# A minibinder against a VapC family toxin

The target was a VapC family toxin of a type II toxin-antitoxin system, from the TACK group of archaea, and the sequence used may be only one domain of the protein.

Target sequence: MRILIDTDKLISIEKGEEELPEDECFVSIITVYEFIRGRKDFLKAKKLIEEIAVSLDVDNKVIAKATEIWRTLKKEGQLIDDRDLLIGATAIVYDLHLYTGNKEHFERLQPFGLKLYTPIASQLKPEDENKTSTSTL

Starting binder, 64 residues: QSILERLGTREERKKYRRLIRKALKGEITYEELIKEFKEEFPGFGFDPSIYSNLKALYEFVRNR

Predicted complex (target, then binder):
């Protein structure tokens, strides 16, 4: 499996709160910037990212895909944040599973082919049942 | 150039990621990191740039 790690999960991995996946790991250049911009030691933080994952640019293929999705969502009155759109488009273009704690932010991209990653450790825990477990109806 | 980029196979990168996971979780000292790297990747153990990269990584993790 090929995984695109979003900023919040990259932070959790760096803190040791989440496992670094064994699968091939990627990050958007957007995530690189978001991860390092507030850090005193930002060059060392960038060097850590380079040992964890391959960085992907927001290239012309990603821009074209993001633009197609943006135009569809605009017609439907369902626009999302540009950063979420660009990260989601990156995952779609490169056929990556997005690893994020903000799954609701990306729901509108799933019809366009966005795939989400769930780690094996989380699959063994019952916590994902919150979505429907309380509404028995 | 990162160590990750210098590893040519999926299996080598997988071994390297397991080692990095130990460092991120605080399960390994710098000396242990170097020892395990040399054992897993004996062909790389003489390159000074490897030690520079591993040192920078370890210092970041330790000082976070």
């Amino acid at each position: 499996m090929r995984i695109l790690i979003d900023t919040d999960k990259l932070i959790s991995i760096e803190k040791g709160e989440e496992e670094l996946p064994e699968d091939e790991c990627f990050v958007s250049i957007i995530t690189v910037y978001e991860f390092i911009r507030g850090r005193k030691d930002f060059l060392k933080a960038k060097k850590l990212i380079e040992e964890i994952a391959v960085s992907l640019d927001v290239d012309n293929k990603v821009i074209a895909k993001a633009t197609e999705i943006w135009r569809t969502l605009k017609k439907e009155g369902q626009l999302i944040d540009d950063r979420d759109l660009l990260i989601g488009a990156t995952a779609i273009v490169y056929d990556l599973h997005l690893y994020t704690g903000n799954k609701e932010h990306f729901e509108r991209l799933q019809p366009f082919g966005l795939k989400l990653y769930t780690p094996i450790a989380s699959q063994l825990k019952p916590e994902d049942e919150n979505k429907t477990s309380t509404s028995t109806l | 150039q990162s160590i990750l980029e210098r590893l040519g196979t999926r299996e080598e990168r997988k071994k390297y990621r397991r080692l990095i996971r130990k460092a991120l979780k605080g399960e390994i000292t710098y000396e242990e990191l170097i020892k395990e790297f040399k054992e897993e990747f004996p062909g790389f153990g003489f390159d000074p740039s490897i030690y520079s990269n591993l040192k920078a990584l370890y210092e970041f993790v330790r000082n976070r």

The site on the target included an acidic stretch from E18 to E24, running from a loop into a strand, with L20 in its midst. Beside it lay helical residues such as E14, K44, L48, E50 and E51. The binder faced this surface with its N-terminal loop, its first and third helices and its C-terminus.

All structures and binding effects described here were computed, and none was measured. Each variant carried one mutation in the binder and was compared with the working design, the best found up to that point.

## 1. R10A

The variant with R10A, in the binder's first helix, ranked better. The arginine had only grazed target E24, and the alanine did the same, so little was given up. Elsewhere, binder R17 gained a contact with target E22, while binder L24 lost one with target L48. Trimming a long side chain may have let its neighbors settle differently, although the contacts offered no clear explanation. R10A entered the working design.

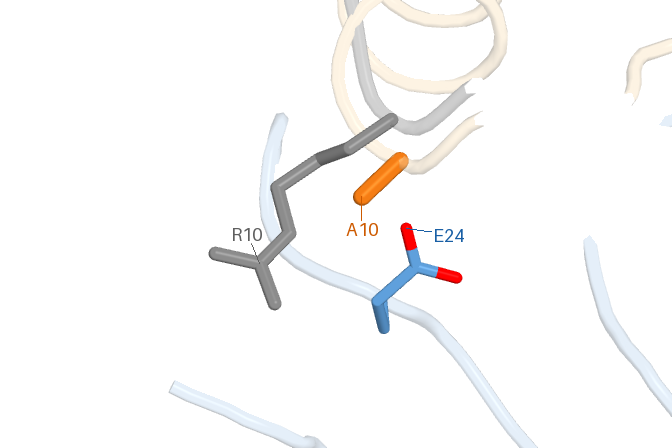
R10A beside target E24, with the old side chain in gray, the new one in orange and the target in blue. Here and below, any dashes link polar atoms that lie close in one sampled model; the discussion ignores those that don't recur across predictions.

## 2. L24Q

L24Q, farther along the first helix, was inferior by the score. The leucine had rested against target E14 and L20. Glutamine instead touched target E19 and formed hydrogen bonds to the backbone of I13, E18 and L20. Among other shifts, binder S2 lost its hydrogen bond to target E50. Polar groups must shed water to pair at an interface, so the new bonds may not have repaid the loss of nonpolar contact. Leucine was retained.

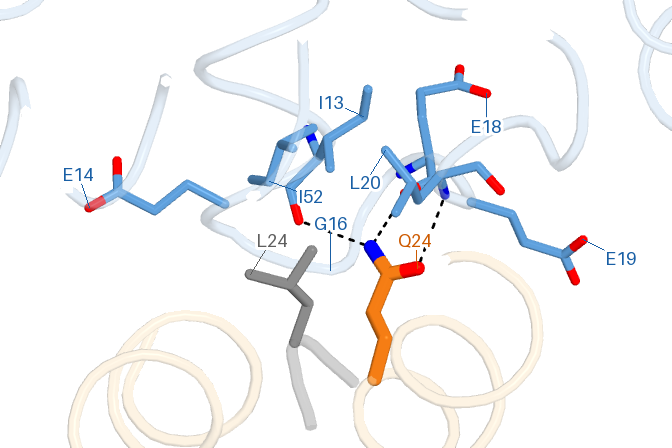
L24Q with target I13, E14, E18, E19 and L20 among the surrounding residues.

## 3. R17N

With R17N, in the middle of the first helix, the design ranked far worse. The arginine had lain against target L20, E22, E24 and C25, forming a salt bridge with E24 and a hydrogen bond to the backbone of I52. Asparagine kept the L20 contact and bonded to the backbone of target D23, but lost the rest. It was probably too short, and lacked the charge, to tie these parts of the site together. The mutation was dropped.

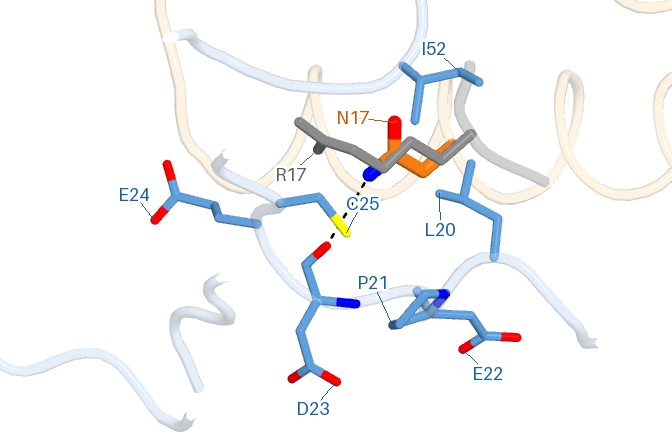
R17N near target residues L20 through C25 and I52.

## 4. S2Q

S2Q, in the N-terminal loop, ranked far worse. Serine had sat against target E50 and formed a hydrogen bond to its backbone. The variant could not be placed reliably on the target, so glutamine's contacts were unknown. A close approach to the target's main chain may have required a short side chain. Serine stayed.

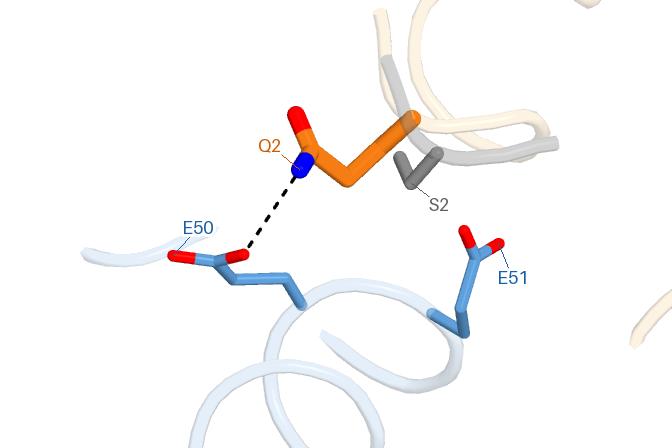
S2Q alongside target E50 and E51.

## 5. R17Q

The R17Q variant was inferior to the working design. Glutamine preserved the hydrogen bond to the backbone of target I52, but neither the E24 salt bridge nor arginine's broad packing. Binder K14 and R18 also lost hold of target E22. The setback was smaller than with asparagine, perhaps because the longer amide still reached I52. Arginine remained in place.

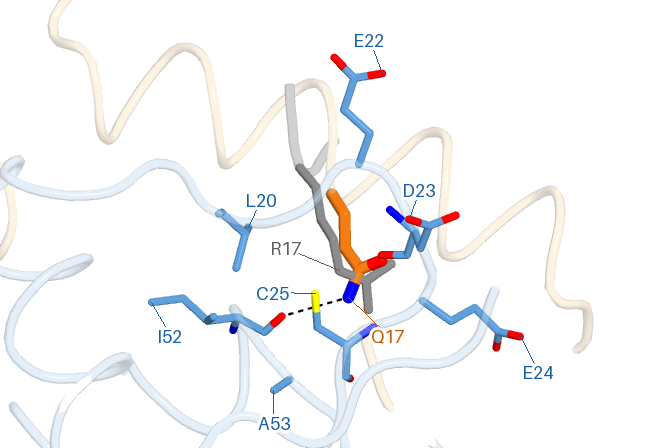
R17Q with target L20, E22, E24, C25 and I52 among its neighbors.

## 6. L4M

Introducing L4M into the N-terminal loop made the design rank far worse. Leucine had touched target E51 and A53, while its backbone formed a hydrogen bond to E51. Methionine kept both E51 interactions but lost A53, and binder K14 and R17 lost contact with target E22. Both side chains are hydrophobic, which suggested that leucine's branched shape mattered here. L4M was not carried forward.

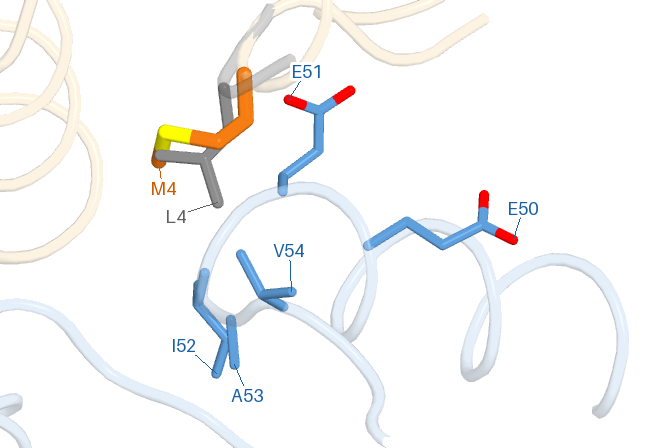
L4M beside target residues E50 through V54.

## 7. R21N

R21N, in the first helix, ranked better. Arginine had formed salt bridges with target E19 and E22, touched both along with L20, and bonded to the L20 backbone. Asparagine gave up the salt bridges and the E22 contact but kept the backbone hydrogen bond and the packing against E19 and L20. The contacts alone did not account for the gain. Exposed salt bridges often contribute little, and a shorter side chain may have made the same backbone bond with less loss of freedom. R21N joined R10A in the working design.

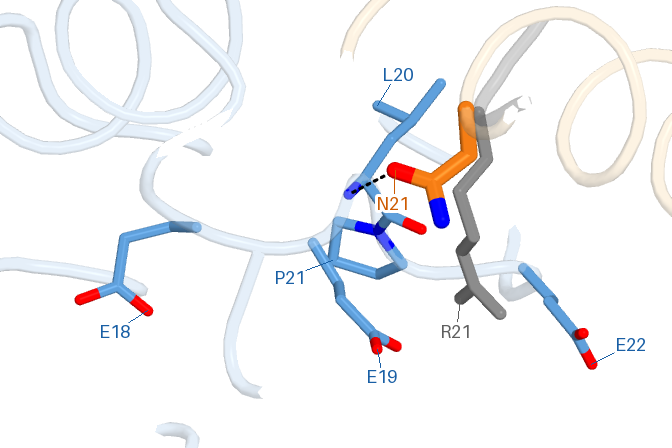
R21N facing the target loop from E18 to E22.

## 8. G45E

The variant carrying G45E, in a loop of the binder, was far inferior by the score. Neither glycine nor glutamate touched the target consistently. Even so, binder Y16 lost its packing against target E51, F60 lost target D41, and R64 lost its hydrogen bond to the backbone of target E14. The effect was presumably indirect: the loop may have needed a backbone conformation suited to glycine, or the added negative charge may have been unfavorable toward an acidic target. Glycine was kept.

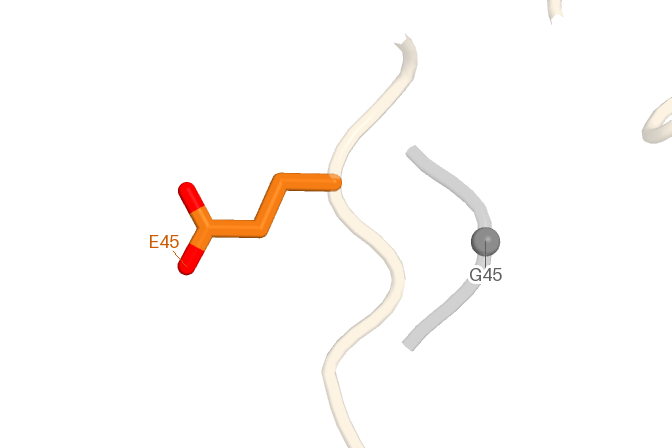
G45E, with the old binder laid onto the new pose and no target residue near enough to be drawn.

## 9. R17H

R17H ranked far worse than the working design. Histidine touched target L20 and C25 and bonded to the backbone of P21, but lost the E24 salt bridge and the I52 hydrogen bond. Binder L4 also lost its backbone bond to target E51. A compact, mostly uncharged ring apparently could not stand in for arginine's reach and charge, and the mutation was set aside.

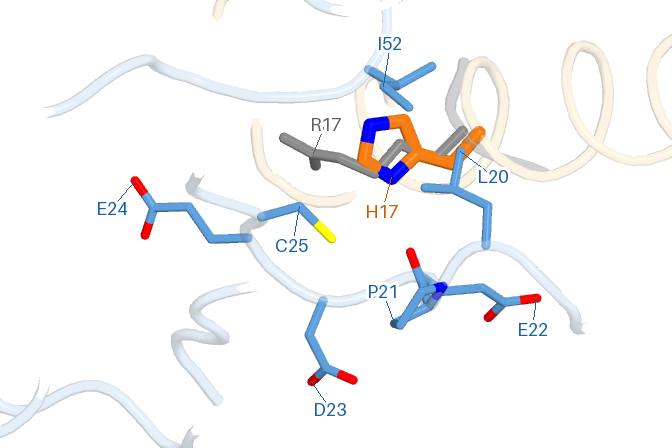
R17H near target L20, P21, E24, C25 and I52.

## 10. R13G

R13G, in the first helix, ranked worse. Arginine had formed a salt bridge with target E24, whereas glycine made no lasting contact. Binder R17, one turn away, lost its own bridge to E24 and its contact with target C25. The two arginines may therefore have worked as a pair, although glycine could also have loosened the helix that carried them. R13 was retained.

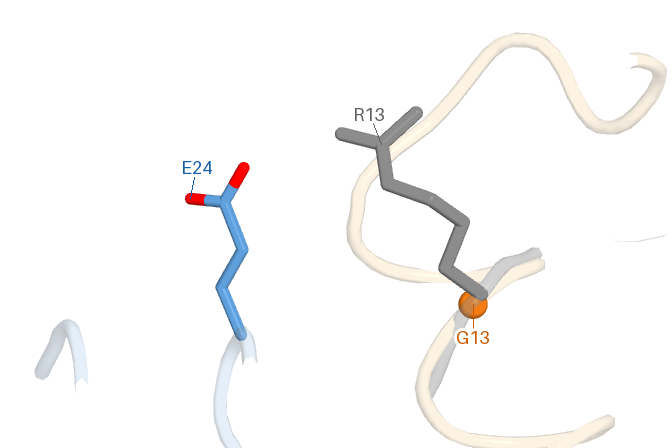
R13G opposite target E24.

## 11. R18I

R18I, also in the first helix, left the ranking about the same. Isoleucine still touched target E22 but could not reproduce arginine's salt bridge to it. Binder K14 formed a bridge to E22 instead, and R17 traded its bond to the target I52 backbone for bonds to the backbone of E22 and D23. The neighboring lysine plausibly made up for the missing charge. With no clear gain, the working design kept R18.

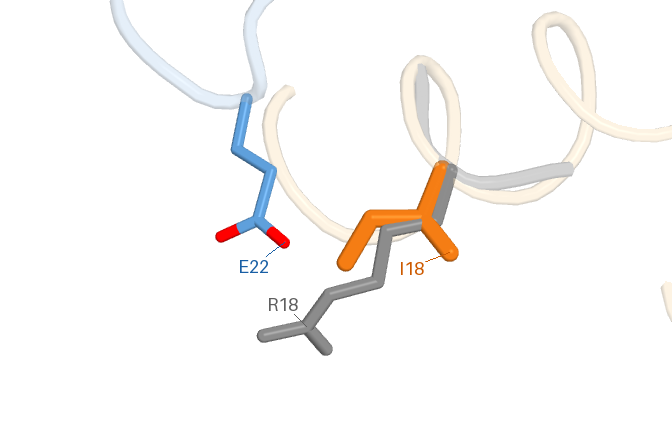
R18I next to target E22.

## 12. L4V

The L4V variant proved far inferior by the score. In the working design, leucine by then touched target E51, I52 and A53. Valine touched only E51, and the backbone hydrogen bond to that residue disappeared. Binder S2 also lost its hold on target E50. Together with L4M, this suggested that leucine's length and branching both helped to seat the N-terminal loop. Leucine stayed.

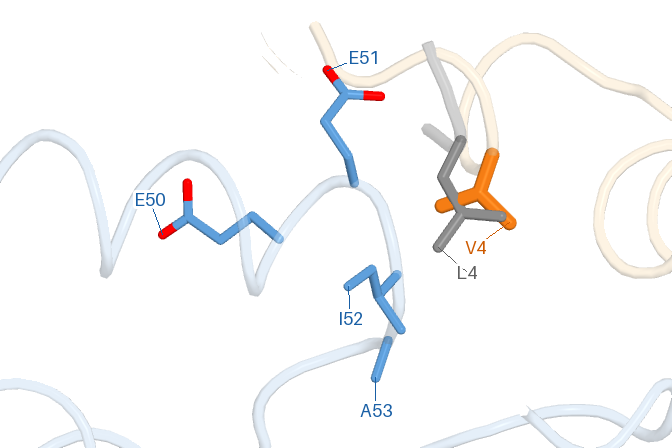
L4V beside target E50, E51, I52 and A53.

## 13. Y16R

With Y16R, in the first helix, the design ranked far worse. Tyrosine had both leaned on target E51 and formed a hydrogen bond with it. No dependable model of the complex emerged for the arginine variant. Although arginine could in principle pair with glutamate, the result suggested that opposite charge was no substitute for the ring and its well-placed hydroxyl. The mutation was discarded.

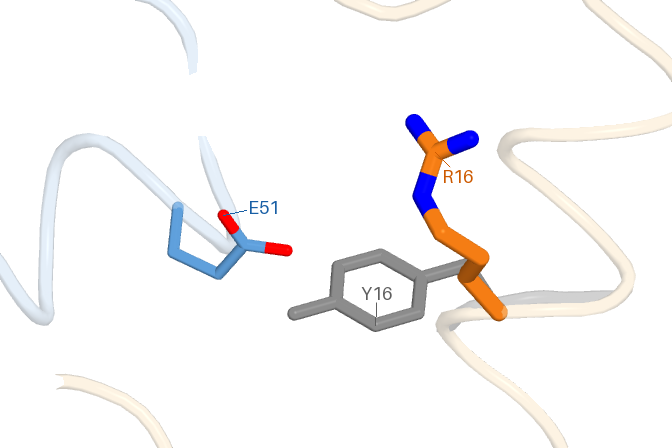
Y16R near target E51.

## 14. R17D

R17D ranked far worse. Where arginine had bridged target E24 and reached the I52 backbone, aspartate's contacts could not be assigned, because the binder's placement was too uncertain. A short, negative side chain would be expected to forfeit those interactions and repel target E22 and E24. Arginine was again retained.

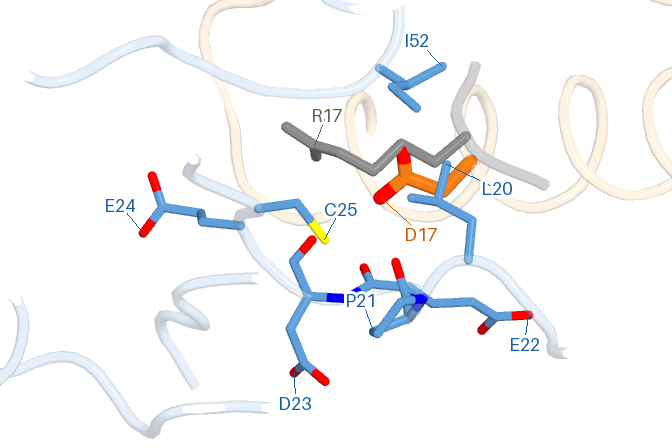
R17D with target L20, E22, D23, E24 and I52 among the residues shown.

## 15. F60Y

F60Y, in the third helix, was superior by the score. Phenylalanine had lain against target E14, D41, K44, A45 and L48. Tyrosine kept all of these except D41 and added hydrogen bonds to target E14 and R39. Its hydroxyl, able to both donate and accept, probably suited the charged rim of this patch while the ring preserved the packing. The gain came even though binder L57 lost contact with target L48 and E51, and R64 lost a bond to the target K15 backbone. F60Y was carried forward.

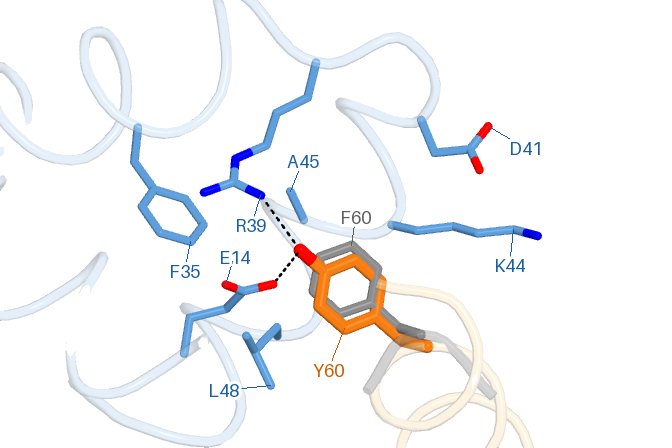
F60Y among target E14, F35, R39, D41, K44, A45 and L48.

## 16. L7A

The L7A variant, altered in the N-terminal loop, ranked worse. Neither leucine nor alanine made a persistent contact with the target. Binder L57 regained target L48 and E51, and R64 formed a salt bridge with target E14, but Y60 lost its packing against E14 and R64 its packing against target K15. These mixed changes did not explain the result, and leucine may have served to support the binder's own structure. L7 was kept.

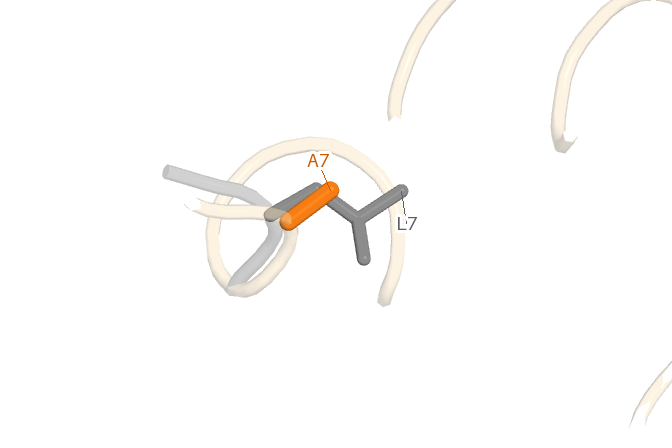
L7A, with no target residue close enough to appear.

## The final design

The best design overall combined R10A, R21N and F60Y. It ranked far better than the starting binder, and its interface was predicted with confidence.

Final sequence: QSILERLGTAEERKKYRRLINKALKGEITYEELIKEFKEEFPGFGFDPSIYSNLKALYEYVRNR

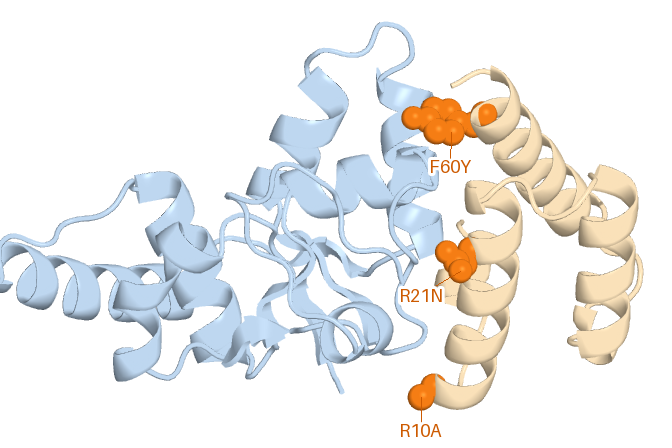
The whole final complex, with the target in pale blue, the binder in pale orange and the side chains that differ from the start as orange spheres.

## What this target wants from a binder

At the target's E50 to A53 segment, the predictions favored a small serine at binder position 2, leucine at 4 and tyrosine at 16. The main chain of binder I3 and L4 bonded to target E51, and even hydrophobic replacements for L4 were poorly tolerated.

Along the acidic stretch, they favored arginine at binder positions 13 and 17, both paired with target E24. Shorter neutral or acidic side chains at 17 all ranked lower. Positive charge was not needed everywhere, however: alanine was preferred at 10, asparagine at 21 served better while keeping the bond to the target L20 backbone, and isoleucine was tolerated at 18.

Near target E14, the predictions favored nonpolar leucine over glutamine at binder position 24, and tyrosine at 60, where the ring lay against target K44, A45 and L48 and the hydroxyl could reach E14 and R39. They also argued against treating residues outside the interface as free to change, since replacing binder G45 with glutamate or L7 with alanine lowered the ranking.